# A nanobody against UPF0102 protein COV01_00555

The target was the UPF0102 protein COV01_00555 from Candidatus Taylorbacteria.

Target sequence: MKRFSSKSQKLGLLGEDIACRYIKSKGFYVIERNYTKKWGEIDIIAQDKAQKLRFIEVKSACLPVRQVSRENIDDISRETSIRPEENMHPKKMERMARTVETYISENDFLGDWQIDLVTVFIDEVGKRAKVKLWEDIVL

Starting nanobody, numbered sequentially along the chain: EVQLVESGGGLVQAGGSLGLSCSASGLTVSDLIMGWYRQAPGKQREFVARIVPDGITNYADTVKGRFTISRDNAKNTVYLQMNSLKPEDTAVYYCSSFGKGTKLYWGQGTLVTVSS

Predicted complex (target, then binder):
């Protein structure tokens, strides 16, 4: 369940920070965060070791009472509506794709790129997070 | 005005070594992703090496162990040391810069020819 309070804004910022640390641990170099245009935004722009640009959407959610594990992350995602299919609504995908094309054009980038999703499940009580990278999600 | 100027290209025999330089003006090399790319005749431009602001380097598999990228922040210059050169390394070598708040810039290139 998504929250619409100032606490939800703080959790979103925490989720992005966690996502940045996670992708850096995978060898990505973070170029820019919160790239924003009138028509859309990109949470994280990074370059991987193979020089491919990664345009990353971050989705955060608080954990339900039960423990999150690798085997049940899809079930929790289903309950929290944080699965790629459910969280990448066609209209949002269109706006993100337009923003990506703007970035590529403005920067004269000629290399490969893809769009990724990072999901962050935050256990506020245990002060832990479960992070998953969903690579090359289809627009 | 941003300008990247490569130098140091030339003719060298296989097994030899060559050092390339990329002098930058209008930007600060320590703040950006600096890279070397190359383009052989009739082929697409390909990645060779990069150095990111925090000093981490990455290399194409075809040059690992033979090429070394480095930078001198005081001279605002990036280098590519090429050792154990092969005829397959023959190409025009381009310096590049990319990063937050800048677009991708290319130098004009410097030709490296490795003879058998």
């Amino acid at each position: 369940m998504k929250r619409f309070s100032s606490k939800s804004q703080k959790l979103g910022l925490l989720g992005e920070d966690i996502a940045c640390r996670y992708i850096k641990s995978k060898g990505f170099y973070v170029i820019e965060r919160n790239y924003t245009k009138k028509w859309g935004e990109i949470d994280i722009i990074a370059q991987d070791k193979a020089q491919k640009l990664r345009f990353i959407e971050v989705k955060s959610a608080c954990l339900p009472v039960r423990q999150v594990s690798r085997e049940n992350i899809d079930d929790i995602s289903r309950e929290t509506s944080i699965r790629p299919e459910e969280n990448m609504h066609p209209k949002k995908m269109e706006r993100m794709a337009r923003t990506v094309e703007t970035y590529i054009s403005e920067n004269d980038f000629l290399g490969d790129w893809q769009i990724d999703l990072v999901t962050v499940f935050i256990d506020e009580v245990g002060k832990r997070a479960k992070v998953k990278l969903w690579e090359d999600i289809v627009l | 005005e941003v300008q990247l100027v490569e130098s140091g290209g030339g003719l060298v025999q296989a097994g030899g070594s060559l050092g390339l330089s990329c002098s930058a003006s209008g930007l600060t090399v320590s703040d950006l992703i600096m890279g070397w790319y190359r383009q052989a005749p009739g082929k697409q431009r390909e990645f060779v090496a990069r150095i990111v602001p925090d000093g981490i380097t990455n290399y194409a598999d075809t040059v690992k162990g033979r090429f070394t990228i480095s930078r001198d922040n005081a001279k605002n210059t990036v280098y590519l040391q090429m050792n154990s050169l092969k005829p397959e390394d023959t190409a025009v070598y381009y310096c590049s810069s990319f990063g937050k708040g800048t677009k991708l810039y290319w130098g004009q290139g410097t030709l490296v020819t490795v003879s058998s």

All structures and binding effects described here came from computer predictions of the complex, and none was measured.

## The CDR3 aromatic contact and CDR2

We begin with tryptophan in place of Phe98 in the nanobody's CDR3, which was predicted to weaken binding. The phenylalanine had rested against Ile31, Leu53, Tyr103, Asn107 and Phe109 of the target, a largely hydrophobic patch. With tryptophan, the complex could not be modelled reliably. The larger double ring may have been too much for that space.

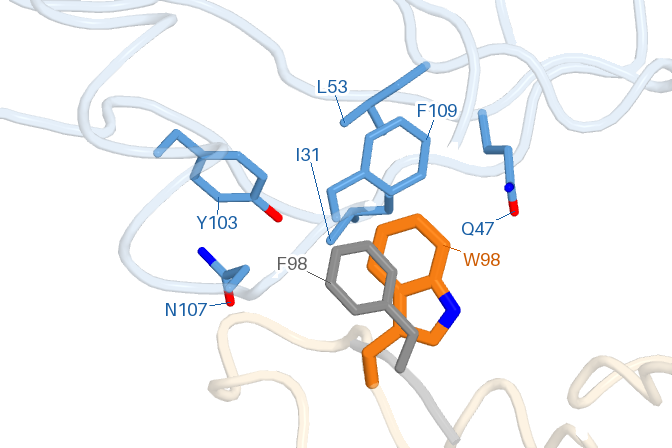
Tryptophan (orange) in place of Phe98 (gray), with target residues Ile31, Gln47, Leu53, Tyr103, Asn107 and Phe109 in blue. Dashes in these pictures mark polar contacts in a single prediction; the description keeps to bonds found in a majority of the models.

Leucine in place of Pro53, in CDR2, was predicted to be deleterious. The proline had lain against the target's Tyr29, and the leucine design found no dependable binding position. Proline both stacks well on aromatic rings and restrains a loop, and either property could have been missed.

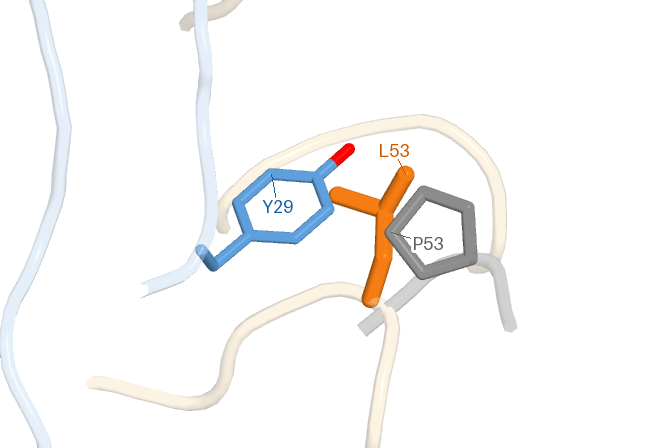
Leucine in place of Pro53, beside target Tyr29.

A design with histidine in place of Arg50 and lysine in place of Asn58, both in CDR2, was expected to be a weaker binder. Arg50 had hydrogen-bonded to the target's Gln47 and the backbone of Asp48 while leaning on Gln51. Asn58 had only grazed target Lys49. A second lysine there might have brought charge repulsion, but the modelled complex was uncertain, and the two replacements could not be judged separately.

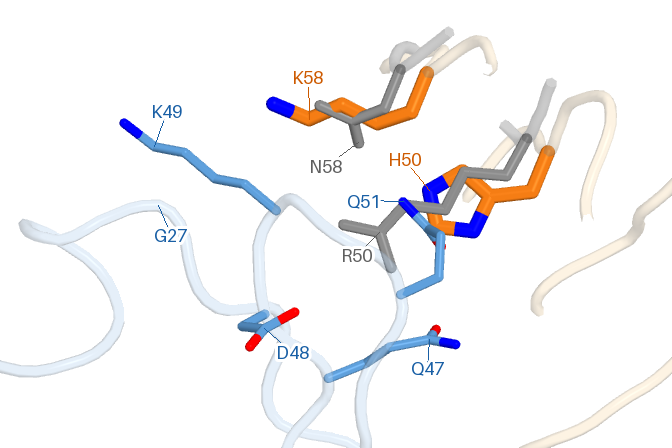
Histidine in place of Arg50 and lysine in place of Asn58, with target Gly27, Gln47, Asp48, Lys49 and Gln51.

With leucine in place of Phe98, the nanobody was predicted to bind more weakly. No trustworthy arrangement emerged to succeed the ring's contacts with target Leu53, Tyr103, Phe109 and their neighbours. Leucine is hydrophobic too, but smaller and not flat. Together with the tryptophan result, this suggested that the patch was sensitive to size and shape as well as oiliness.

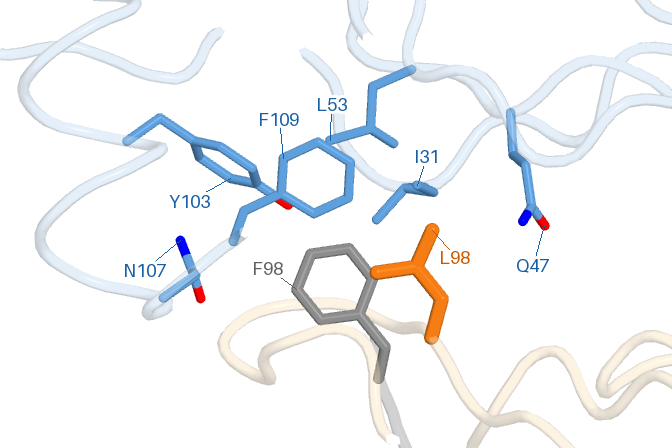
Leucine in place of Phe98, among target Ile31, Gln47, Leu53, Tyr103, Asn107 and Phe109.

The predicted effect of threonine in place of Pro53 was negative. The proline's contact with target Tyr29 gave way to an unresolved binding position. Since a small polar side chain had failed like a larger nonpolar one, the proline ring itself probably mattered. The starting nanobody remained the parent sequence.

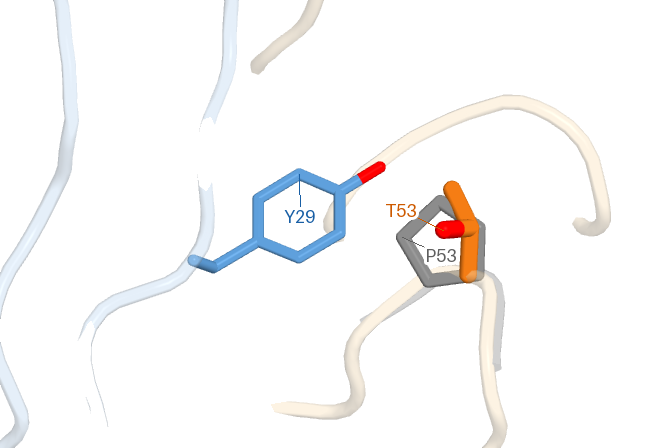
Threonine in place of Pro53, overlaid on the parent's pose near target Tyr29.

## The CDR3 loop and CDR1

Serine in place of Thr102, in CDR3, was predicted to strengthen binding. Both residues merely brushed the target's Asn107, so the contacts did not explain the gain. The replacement removed a methyl group and kept the hydroxyl, and this design became the parent sequence.

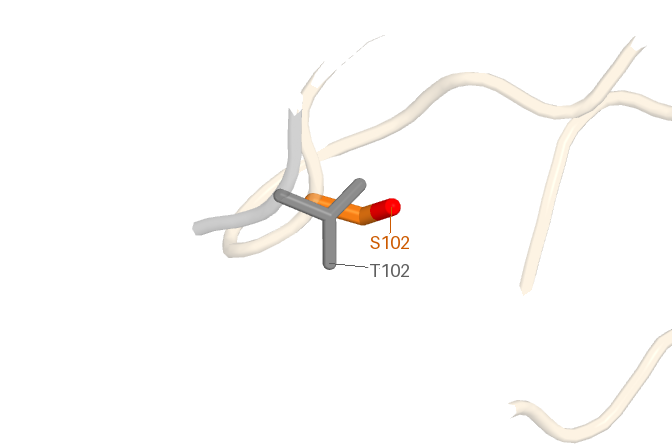
Serine in place of Thr102, with no target residue near enough to be drawn.

Valine in place of Ile33, in CDR1, was predicted to make this parent bind more weakly. The isoleucine had touched Tyr29, Ile31 and Gln47 of the target. Valine is one carbon shorter and may have filled that space less well in this setting, but the model was too uncertain to show it. The parent sequence kept its isoleucine.

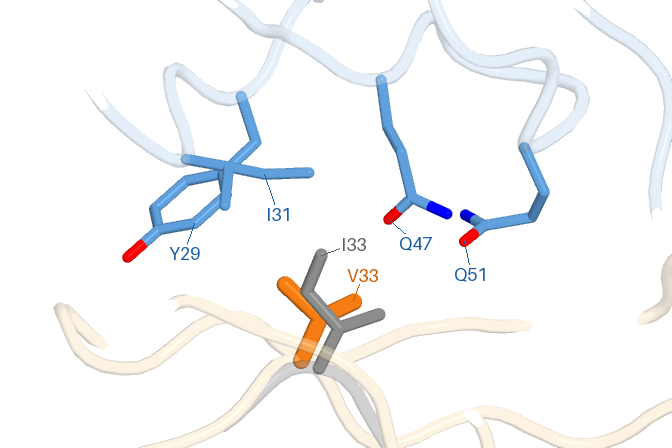
Valine in place of Ile33, with target Tyr29, Ile31, Gln47 and Gln51.

Isoleucine in place of Gly99, together with glutamine in place of Ser102, was predicted to be strongly deleterious. These small CDR3 residues had made only glancing contact with target Ile31 and Asn107, respectively, and the new design had no reliable docking position. Added bulk may have crowded the interface or reshaped the loop, though neither replacement could be singled out. Both were dropped.

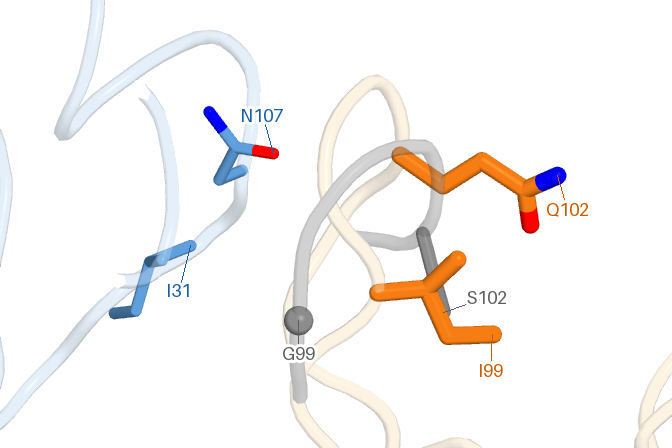
Isoleucine in place of Gly99 and glutamine in place of Ser102, overlaid on the parent's pose with target Ile31 and Asn107.

## Around the target's Lys49, Gln51 and Asn107

A design carrying histidine in place of Arg50 and asparagine in place of Leu104 was predicted to bind more tightly. The arginine had hydrogen-bonded to the backbone of target Gln47 and Asp48 and packed against Gln51. Histidine gave up those bonds, stayed against Gln51 and formed a hydrogen bond with it, a natural pairing of a polar ring and an amide.

In CDR3, Asn104 kept both of the leucine's interactions, a backbone-to-backbone hydrogen bond with target Asn107 and contact with Phe109. A backbone bond can survive a change of side chain, as this one did. Neither replacement could take the credit alone, but histidine was evidently acceptable in this combination, despite its earlier result alongside Lys58. Both entered the parent sequence.

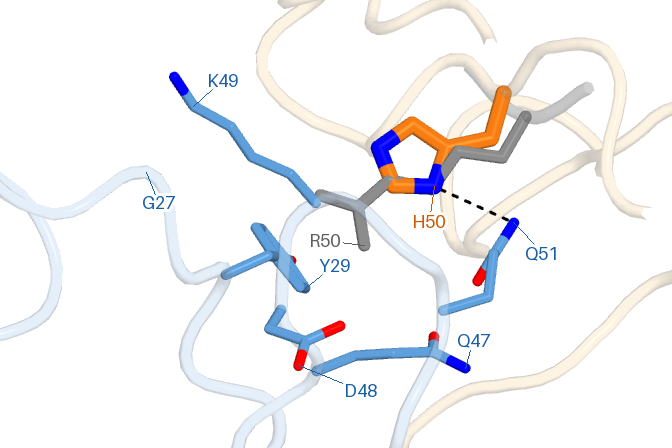
Histidine in place of Arg50, with target Gly27, Tyr29, Gln47, Asp48, Lys49 and Gln51.

Serine in place of Asp54 and proline in place of Asn58, both in CDR2, were together predicted to weaken binding greatly. Asp54 had no consistent partner on the target, whereas Asn58 now packed against Lys49. The new design could not be placed with any certainty. Proline lacks a backbone amide hydrogen and may have disturbed the local fold, although the lost negative charge at position 54 could also have contributed.

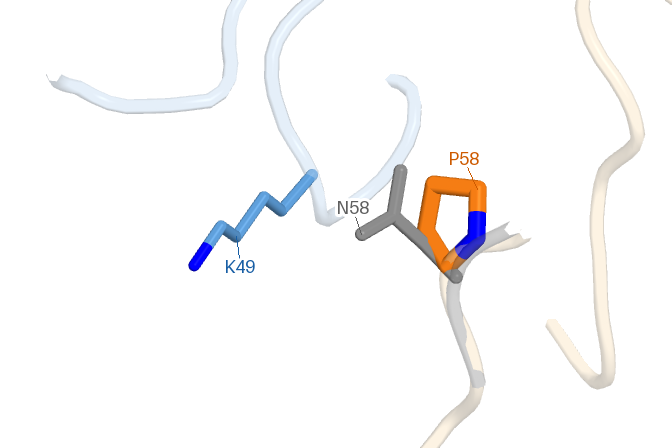
Proline in place of Asn58, overlaid on the parent's pose beside target Lys49.

## CDR1 and CDR3 against Tyr29, Ile31 and Asp108 of the target

Valine in place of Ile33, now on the parent containing His50 and Asn104, was expected to give a much stronger binder. Where isoleucine had touched target Tyr29, Ile31 and Gln47, valine touched Tyr29 and Gln51. Elsewhere, the nanobody's framework residue Phe47 gained contact with target Lys49, and its Phe98 lost contact with target Ile31.

The same replacement had been predicted to be deleterious before, and the two parents differed only at positions 50 and 104. One possible reading was that the shorter side chains at 33 and 50, both now touching target Gln51, let the nanobody settle a little differently. A replacement's value could thus depend on the rest of the sequence. Val33 was carried forward.

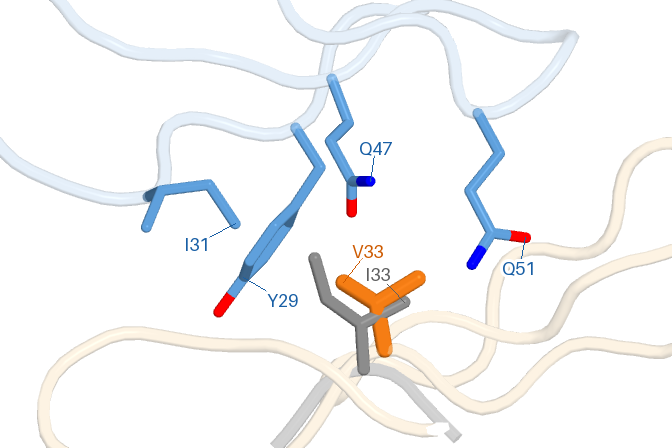
Valine in place of Ile33, shown with target Tyr29, Ile31, Gln47 and Gln51.

The predicted effect of aspartate in place of Gly99 was strongly negative. Glycine had scarcely reached target Ile31, and aspartate left the complex poorly defined. Both designs that put a side chain here, one nonpolar and one charged, had fared badly. The loop may have needed glycine's small size or its backbone freedom.

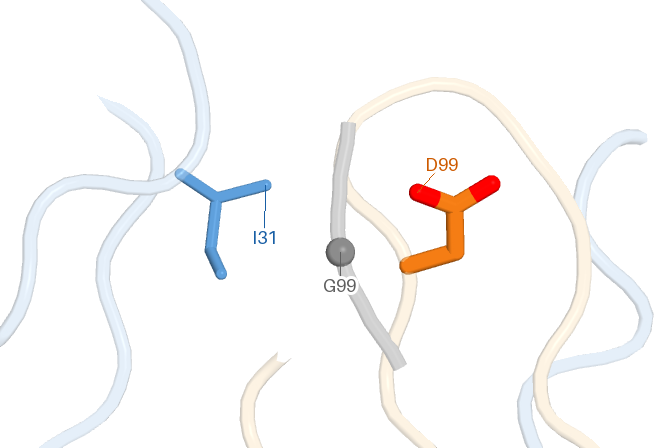
Aspartate in place of Gly99, overlaid on the parent's pose near target Ile31.

With phenylalanine in place of Lys103, in CDR3, the design was predicted to bind far more weakly. The lysine had lain along target Asn107 and Asp108 and formed a salt bridge with the aspartate. No convincing complex was found for phenylalanine. An uncharged ring cannot make that salt bridge, which plausibly accounted for the loss.

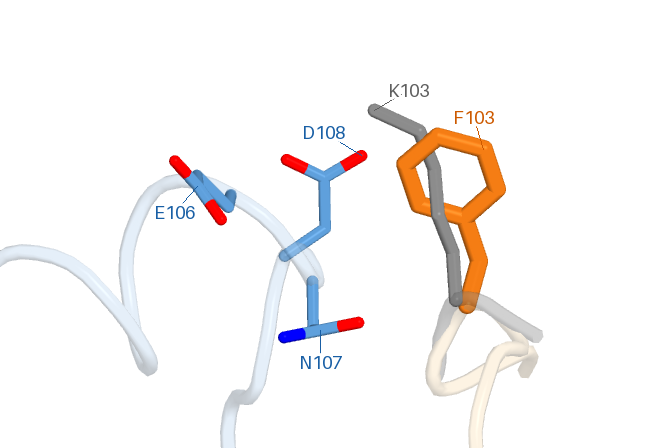
Phenylalanine in place of Lys103, overlaid on the parent's pose with target Glu106, Asn107 and Asp108.

Asparagine in place of Val33 was predicted to be roughly neutral. Valine's packing against target Tyr29 and Gln51 was exchanged for a hydrogen bond to Gln47, and the nanobody's Phe98 regained contact with target Ile31. These changes appeared to balance, suggesting that the position could use a compact side chain of either polar or nonpolar character. The parent sequence retained valine.

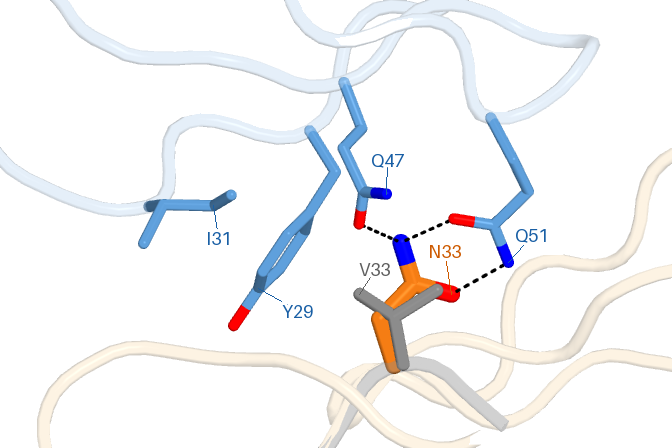
Asparagine in place of Val33, with target Tyr29, Ile31, Gln47 and Gln51.

## CDR2 beside the target's Lys49 and Tyr29

Histidine in place of Asn58 was predicted to weaken binding sharply. Asparagine had rested on target Lys49, while the histidine design lacked a credible bound position. Unlike the lysine and proline tried here, this replacement came alone, so the loss could be assigned to position 58. A small neutral amide may have suited the space beside Lys49 better than a bulkier ring.

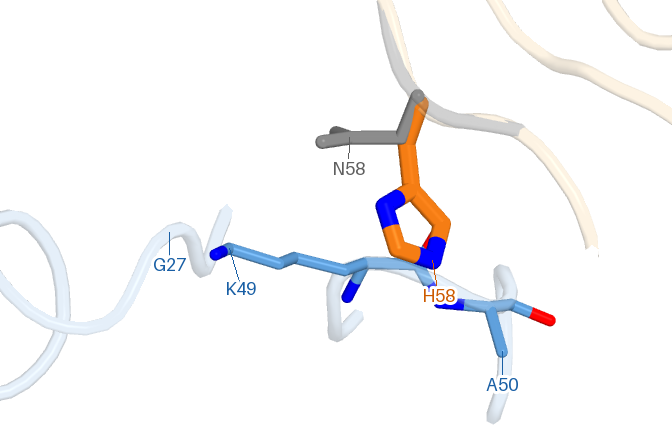
Histidine in place of Asn58, overlaid on the parent's pose with target Gly27, Lys49 and Ala50.

Methionine in place of Pro53 was expected to make a far weaker binder. Once more the proline had been packed against target Tyr29, and the model without it was unreliable. A flexible methionine had done no service where leucine and threonine had also failed, supporting the inference that proline's compact, rigid ring was important.

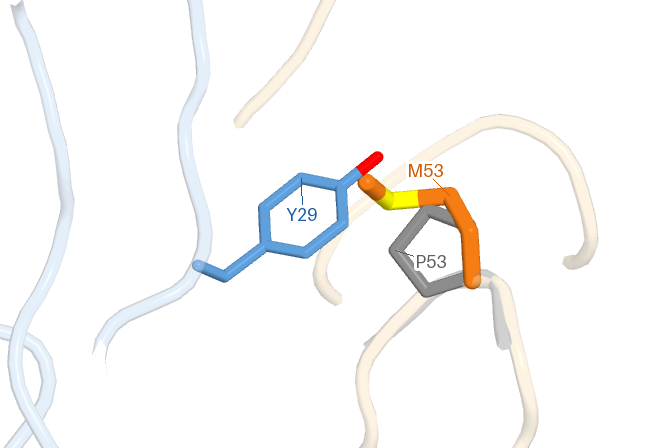
Methionine in place of Pro53, overlaid on the parent's pose beside target Tyr29.

## The interface as a whole

The best design overall carried valine in place of Ile33, histidine in place of Arg50, serine in place of Thr102 and asparagine in place of Leu104. It was predicted to bind much more tightly than the starting nanobody, with moderate confidence in the modelled interface.

Final sequence: EVQLVESGGGLVQAGGSLGLSCSASGLTVSDLVMGWYRQAPGKQREFVAHIVPDGITNYADTVKGRFTISRDNAKNTVYLQMNSLKPEDTAVYYCSSFGKGSKNYWGQGTLVTVSS

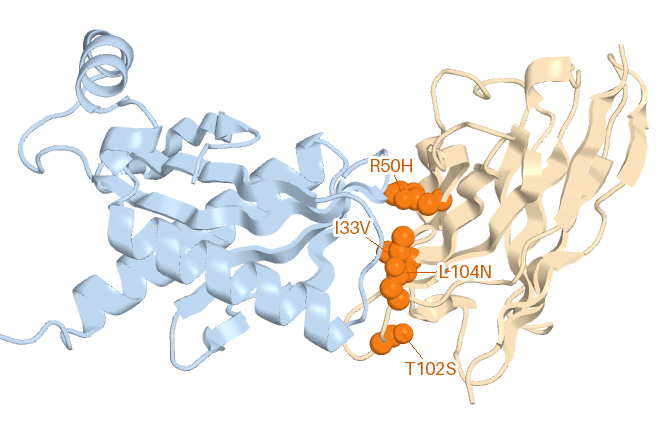
The final complex, with the target in pale blue, the nanobody in pale orange and the side chains that differ from the start as orange spheres.

In CDR3, the predictions favored phenylalanine at position 98, against the target's Leu53, Tyr103, Asn107 and Phe109, and lysine at 103, paired with target Asp108. They also favored small residues in between, glycine at 99 and serine at 102, while the nanobody's Lys100 lay against target Ile31 and Glu32. Asn104 kept its backbone bond to target Asn107 and its contact with Phe109. In the final model, both it and framework Arg45 also hydrogen-bonded to the backbone of target Leu110.

Around target Tyr29, Lys49 and Gln51, the predictions favored proline at 53, asparagine at 58 and histidine at 50, the last having helped only in company with Asn104. Once that pair was present, a compact valine or asparagine was preferred at 33. The nanobody's Val52 also touched target Tyr29, and its framework Tyr37 and Phe47 packed against Gln51, though these were never varied.

The predictions argued against resizing the Phe98 side chain, adding a side chain at 99, giving up the positive charge at 103, or replacing Pro53 or Asn58. They favored keeping those residues and making modest, mostly size-reducing replacements around them, each judged on the current parent sequence.